# Binding a strand and its neighbouring loops on a DUF5680 protein

The surface that concerns us is a β-strand, with a helix beside it and a long loop leading into it. It belongs to a DUF5680 domain-containing protein from Enterobacteriaceae.

Target sequence: MTENLRQLLSFLLKAKQCTYASSGGITNKVSPFNGAKILEYEEGELFYRDLYFGSLQFTGQEVIYQKGNSVWSMSYSGKCSKGVSPEIIYDFLRQALSKSTLEAPFRGPLTLYGDNGLHYTNLYTGNIDFFSGHEQIWQDEVLAYQLYYSGGWID

Starting minibinder, 68 residues: MKQLTREQAERIVARWRRLPGFGIVRIYDDNNSGRLEFVVAHVHGRWRVFVYRDRKTGELVYFLARIN

Folding the sequences together gives this model.
Amino acid sequence: MTENLRQLLSFLLKAKQCTYASSGGITNKVSPFNGAKILEYEEGELFYRDLYFGSLQFTGQEVIYQKGNSVWSMSYSGKCSKGVSPEIIYDFLRQALSKSTLEAPFRGPLTLYGDNGLHYTNLYTGNIDFFSGHEQIWQDEVLAYQLYYSGGWID
Amino acid sequence: MKQLTREQAERIVARWRRLPGFGIVRIYDDNNSGRLEFVVAHVHGRWRVFVYRDRKTGELVYFLARIN
């Protein structure tokens, strides 16, 4: 792995941890686009943006810029099933996302077990350069949440 | 979590900007017409300053908080 690639991956993990994977954060409300939620992190010449629409059913995109040029992106669509507690599910999702690694920094780990019958999975193909995947959260035998994602480098 | 004045927040962030690993987090939402600018200065591993707009008064409120 080149040093530049390692730097970008470390930045991506830090950006995710500082924005949507952290627990207990305060949400501020400002939007340049109707319906959008935007989370940004910048450090040095690297800039990260996550822009999405919706809450219980949502779609969005993450992008990394280096020196003002877009270099990486991931698009996603997800939903929380009706009849489950979204607060419990999204809290568990944040726990899973906080355990991302440099080897697979898109979403959470391959599997994670939680309290109250919660079970997270993340299955994907490809690597950071070109990938797609599907993450799920089950509560006992009920599919409570799922998200499809894909992305890669931008030239 | 400690509430700061604007001047206190600006002084802290000015010092932090010179440190390695200084970054800025911004979070935007479409919930109302009031703009809230959330500025987080992440000192390498430990602290942030964040800003939000109080929905009732419309004034900016500044905080210093610890990050694990």

Nothing here was measured; every structure and every effect on binding is a prediction.

At the start, the binder's first strand paired with the target's strand: binder Ile24, Arg26 and Tyr28 made backbone hydrogen bonds with target Glu42, Glu40 and Ile38, respectively. Each step made swaps in the best binder so far, which we will call the parent sequence.

## The paired strands and their flanks

We began with Asp30→Tyr/Tyr52→Gln. Binder Asp30, in a loop, lay against target Gly35 and shared a backbone hydrogen bond with Ala36; Tyr52, in the binder's third strand, had no steady contact. When we introduced these swaps, we saw looser predicted binding. No reliable pose emerged, though a bulky ring may have fitted poorly so near the target's backbone.

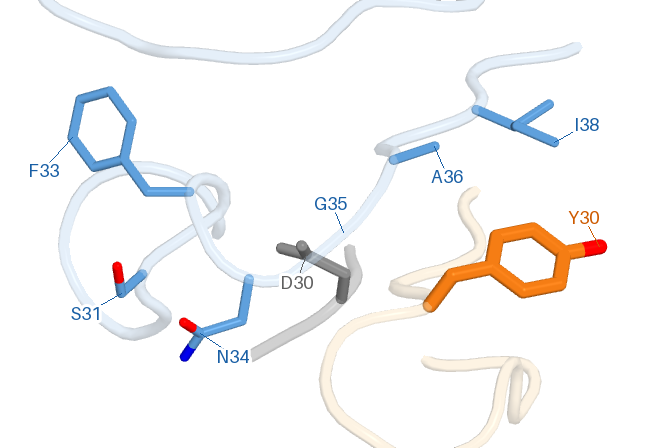
Asp30→Tyr near target Gly35 and Ala36, with the old side chain gray, the new one orange and target residues blue. The close-ups each come from a single predicted structure, whose polar contacts are dashed; the discussion ignores those that don't recur across predictions.

Next came Gly21→Asn/Ile27→Lys. The loop glycine grazed target Lys14, Tyr41 and Glu43, and the first-strand isoleucine rested on target Leu39. The binder carrying both roughly matched the parent sequence in predicted binding and was not kept. In a shifted pose, the lysine retained the leucine contact and hydrogen-bonded to the backbone of target Thr19, without evident net benefit.

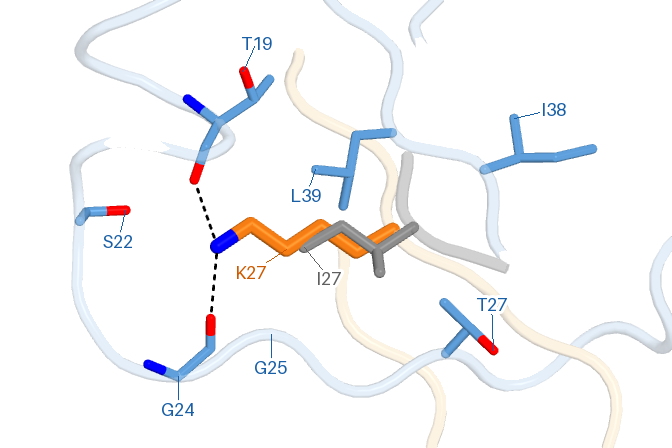
Ile27→Lys near target Thr19, Ser22 and Leu39.

Ile24→Tyr/Leu36→Val replaced a first-strand residue lying against target Glu42 and a second-strand residue brushing target Asn28. Under these swaps, predicted affinity went down. The binder could not be placed confidently; perhaps losing a β-branched residue, well suited to strands, unsettled the pairing.

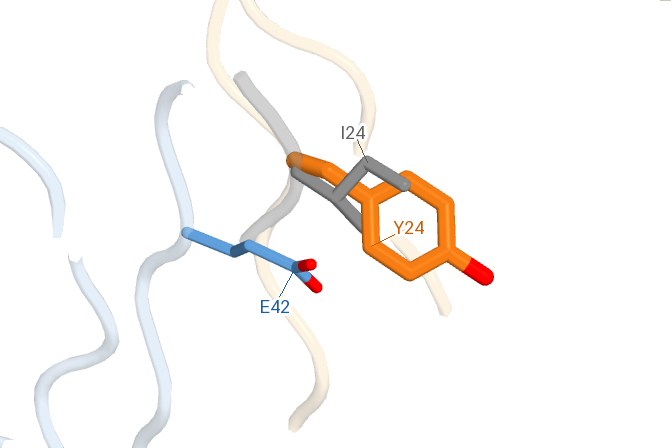
Ile24→Tyr beside target Glu42.

In Ile27→Lys/Arg46→Asn, the isoleucine on target Leu39 changed along with a loop arginine that had no steady contact. The pair greatly strengthened predicted binding, giving a new parent sequence. The pose shifted, and the lysine kept target Leu39 while bonding to the backbone of Ser22. Binder Gly21, Val25 and Phe38 gained contacts with target Lys14, Cys18 and Ile26, respectively. Lysine's greasy stem and polar tip plausibly suited this spot, but it had brought no gain alongside Gly21→Asn, so we cannot credit it alone.

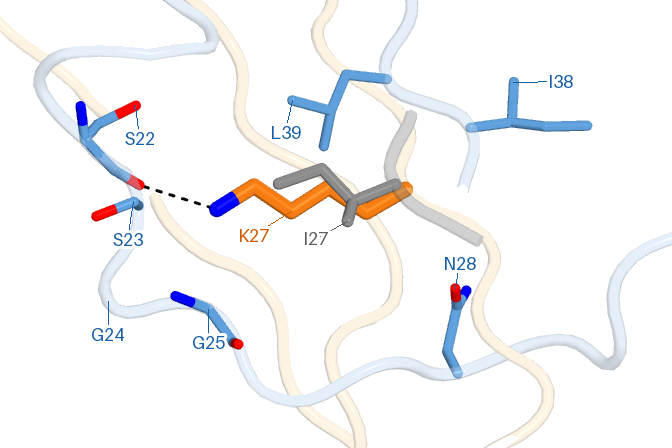
Ile27→Lys near target Ser22, Asn28 and Leu39.

The binder was then modified through Tyr28→Val/Val39→Thr. The tyrosine had spread across target Lys29, Ser31, Ile38 and Glu40, while the second-strand valine had no lasting contact. Predicted affinity fell sharply. The new valine lost target Glu40, the threonine met target Thr27, and binder Lys27 and Phe38 switched to target Gly24. A small side chain probably could not replace the broad ring, although the threonine may have contributed.

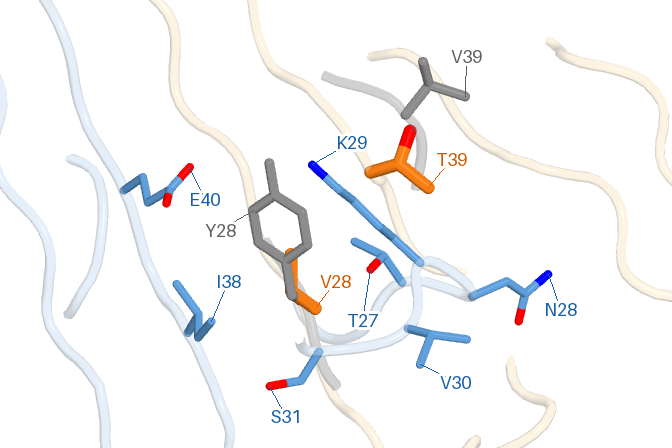
Tyr28→Val/Val39→Thr near target Thr27, Lys29, Ile38 and Glu40.

Gly23→Met/Leu36→Phe enlarged two residues with only glancing contacts, the first with target Tyr41, Glu42 and Glu43, the second with target Ile26. With these in place, we saw much looser predicted binding. There was no dependable pose, so crowding is only a guess.

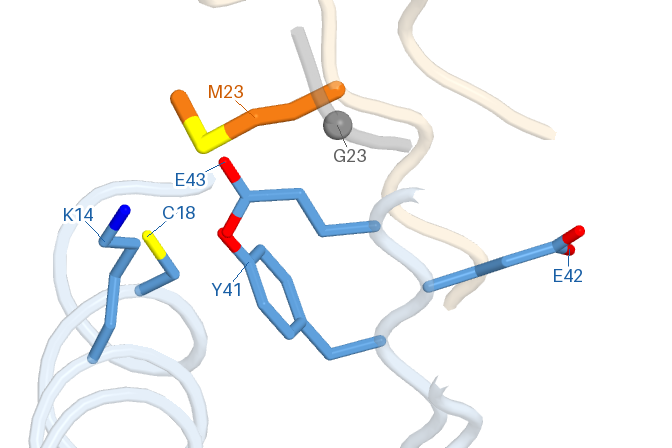
Gly23→Met near target Cys18, Tyr41 and Glu43.

Gly21→Lys/Gly23→Asn replaced that same first-strand glycine and the loop glycine whose backbone now bonded to target Lys14. This binder was predicted to underperform the parent sequence by a wide margin. It too lacked a convincing pose. Glycine permits close approaches and unusual backbone angles, which this corner may have needed.

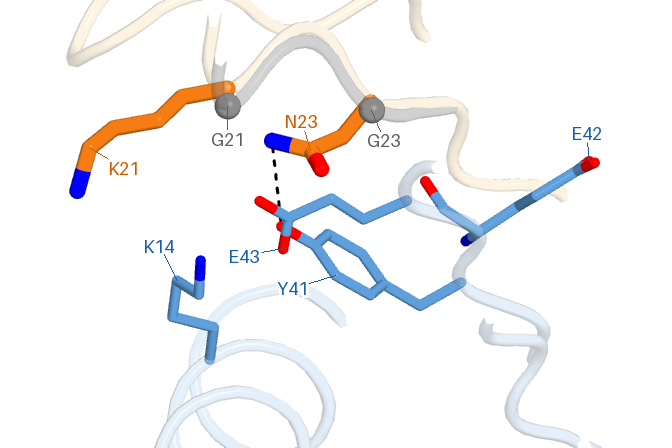
Gly21→Lys/Gly23→Asn near target Lys14, Tyr41, Glu42 and Glu43.

Phe22→Leu/Ser33→Ala changed two loop residues, one skimming target Glu42 through Gly44, the other without a steady partner. Predicted affinity went up, and this became the parent sequence. The leucine skimmed the same residues, and the alanine just reached target Thr27. Binder Tyr28 gained target Val30 and Pro32 but lost Glu40, and the hydrogen bonds to target Lys14 and Ser22 disappeared. The benefit may have been indirect, since neither new side chain touched much.

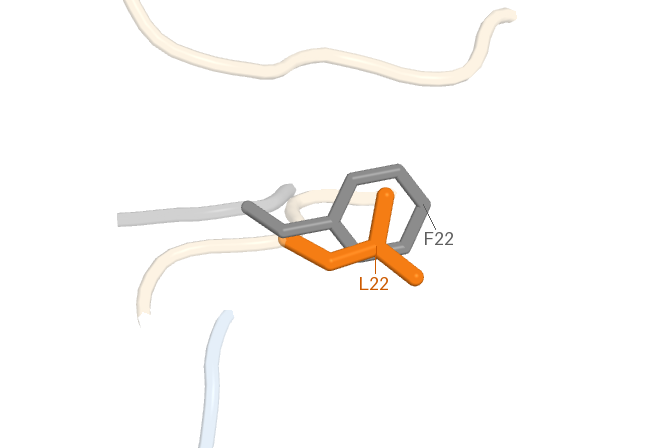
Phe22→Leu, with no target residue close enough to draw.

## Between the target's strand and its long loop

Now consider Lys27→His/Asn32→Ser. The lysine lay against target Asn28 and Leu39 and bonded to the backbones of target Ala21 and Lys29; the loop asparagine brushed target Thr27 and Val30. The swaps weakened predicted binding. Histidine kept the packing and bonded to target Asn28, but lost both backbone links, while serine made no steady contact. Those links may have helped hold the target's loop.

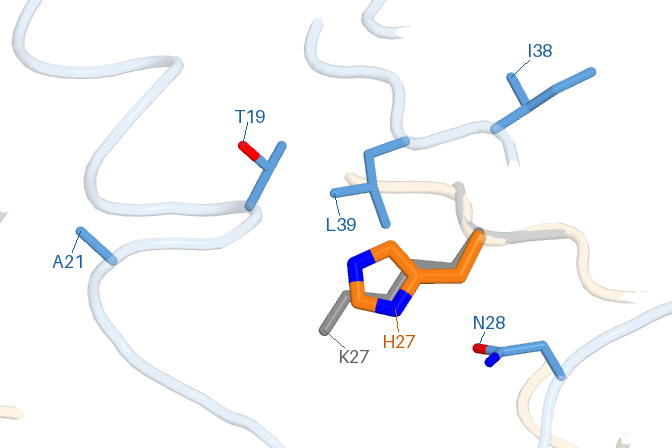
Lys27→His near target Ala21, Asn28 and Leu39.

Through Ala33→Gln/Tyr52→Trp, we changed the alanine grazing target Thr27 and a tyrosine that by now rested on target Ile26. Modelled affinity fell. Neither replacement held a steady contact, suggesting that lost hydrophobic packing was part of the cost.

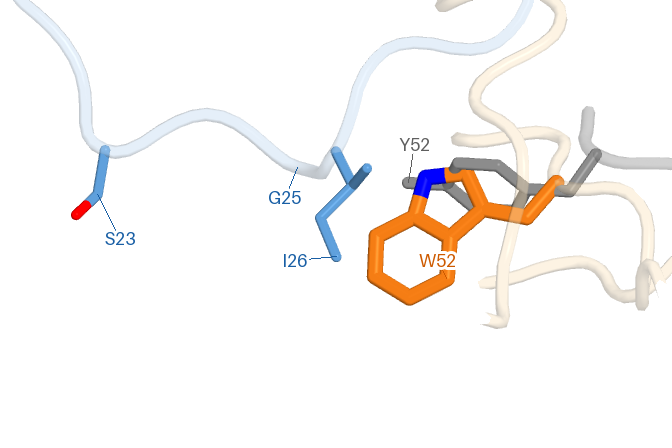
Tyr52→Trp near target Ser23, Gly25 and Ile26.

Val25→Ile/Asp30→Glu added one carbon to each side chain. The first-strand valine sat on target Tyr41, and the aspartate bonded to the backbone of target Gly35. On introducing both, we saw far looser predicted binding. Isoleucine added target Cys18, but glutamate lost the hydrogen bond and only skimmed the loop. The aspartate's shorter reach may have mattered, though this step did not separate the two swaps.

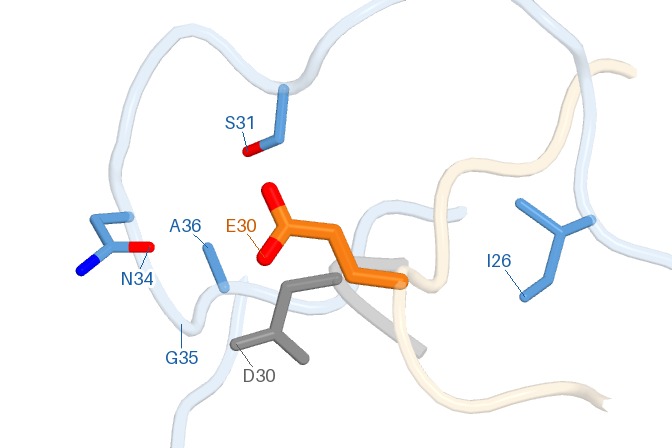
Asp30→Glu near target Ser31, Asn34 and Gly35.

Arg26→Trp/Tyr52→Arg replaced the arginine salt-bridged to target Glu42 and the tyrosine on target Ile26. The resulting binder fell far short of the parent sequence in predicted binding. Tryptophan kept the backbone pairing and leaned on target Glu40, while the new arginine merely grazed target Gly25. The pose shifted, and binder Tyr28 lost target Val30 through Pro32. Giving up both a charge pair and hydrophobic packing was the likely cause.

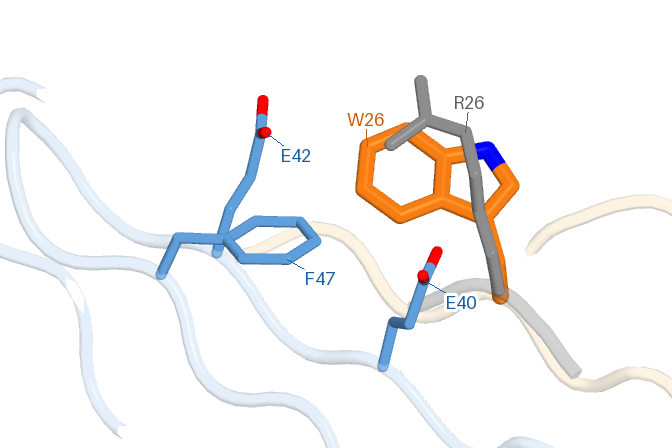
Arg26→Trp near target Glu40, Glu42 and Phe47.

Lys27→Ile/Asn32→Thr revisited the lysine bonded to target Ala21 and Lys29, and the asparagine near target Thr27 and Val30. Under this pair, computed affinity went down. Isoleucine preserved the packing but neither bond, threonine scarcely reached target Val30, and binder Arg26 came close to the like-charged target Lys29. As with histidine, packing alone seemed insufficient.

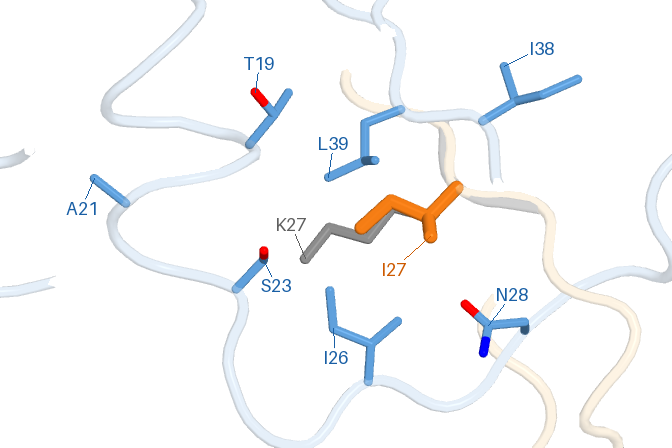
Lys27→Ile near target Ala21, Asn28 and Leu39.

## Along the target's long loop

Asn32→His/Glu37→Met changed that lightly touching asparagine and a second-strand glutamate lying against target Lys29. The swaps greatly weakened predicted binding. No trustworthy pose remained, but removing a negative charge beside a lysine was one plausible reason.

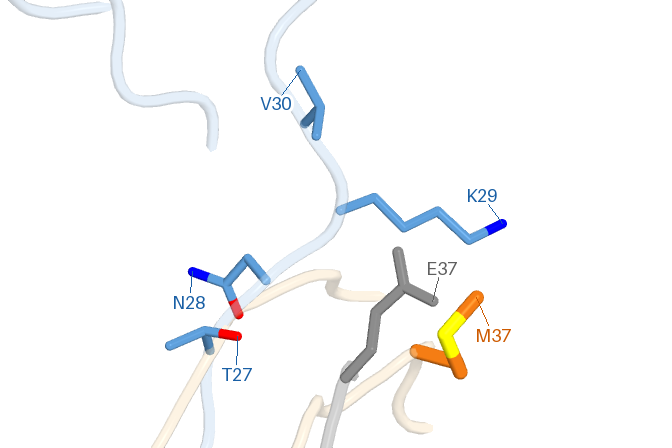
Glu37→Met, overlaid on the earlier design's pose, near target Asn28 and Lys29.

Through Asn32→Arg, the binder was modified only at the asparagine brushing target Thr27 and Val30. Its predicted affinity rose, making it the parent sequence. Arginine bonded to the backbone of target Asn28 and lay against Val30. Binder Asp29 and Arg35 also gained hydrogen bonds with target Asn28 and Gly25, although binder Asp30 no longer packed against target Gly35. Here we can credit one swap, whose long reach and hydrogen-donating tip probably drew the two loops together.

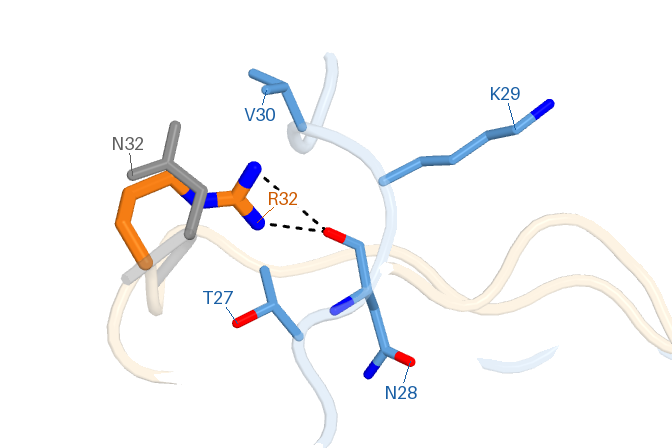
Asn32→Arg near target Asn28 and Val30.

Arg32→Leu/Glu37→Tyr replaced that arginine on target Asn28 and Val30, plus the glutamate on target Lys29. With both introduced, we saw much looser predicted binding. Leucine touched target Lys29 but made no hydrogen bond, tyrosine only grazed target Ile26 and Thr27, and binder Lys27 lost part of its hold. The target's loop appeared to prefer polar partners here.

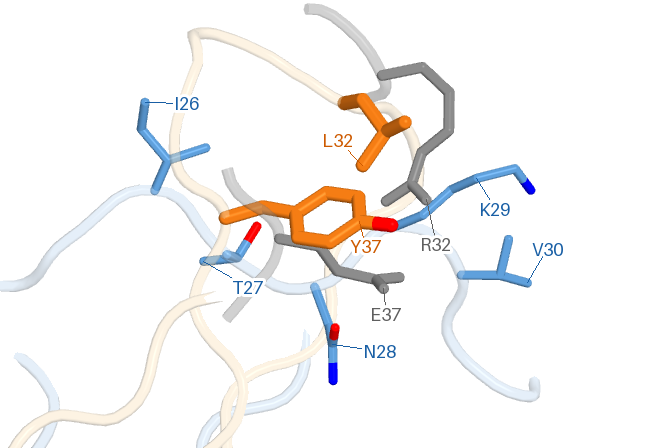
Arg32→Leu/Glu37→Tyr near target Ile26 through Val30.

Ile24→Met/Tyr28→Asp altered the isoleucine paired with target Glu42 and the tyrosine covering target Lys29 through Pro32 and Ile38. This binder was predicted to underperform the parent sequence severely. Its placement was uncertain, but a short, charged aspartate would be a poor substitute for a ring on a partly hydrophobic patch.

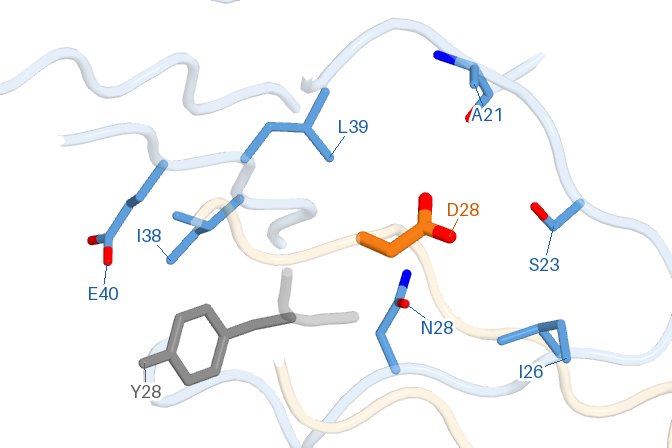
Tyr28→Asp, overlaid on the earlier design's pose, near target Ile38, Leu39 and Glu40.

## The whole interface

The best design carried Phe22→Leu/Ile27→Lys/Asn32→Arg/Ser33→Ala/Arg46→Asn. It had a confidently modelled interface and was predicted to bind far better than the start.

Final sequence: MKQLTREQAERIVARWRRLPGLGIVRKYDDNRAGRLEFVVAHVHGNWRVFVYRDRKTGELVYFLARIN

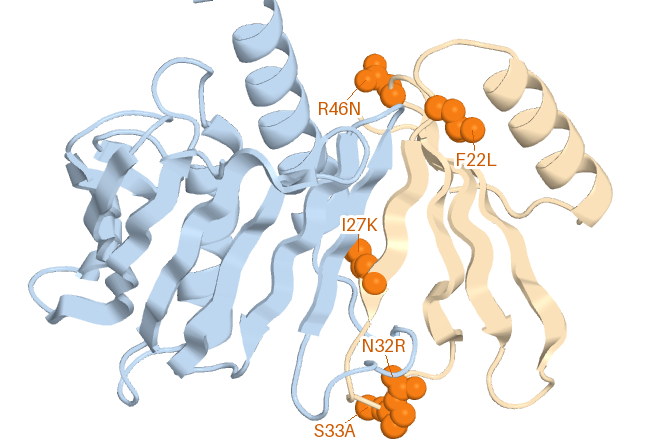
The final complex, with the target pale blue, the binder pale orange and side chains that differ from the start as orange spheres.

So what did this target want? The predictions favored a binder strand paired with target Ile38 through Glu42. Along it, they favored a β-branched Ile24, a compact Val25 against target Cys18 and Tyr41, a positive Arg26 facing target Glu42, a Lys27 able to both pack and hydrogen-bond, and a broad aromatic Tyr28.

They also favored a grip on the target's long loop, with binder Arg32 reaching its backbone, a short acidic Asp30 in the binder's own loop, binder Glu37 beside target Lys29, and binder Tyr52 on target Ile26.

They argued against enlarging binder Gly23, shrinking Tyr28, or trading the binder's charged side chains at 26, 27, 32 and 37 for hydrophobic ones. Only Asn32→Arg was tested alone, so the other preferences remain inferences from paired swaps.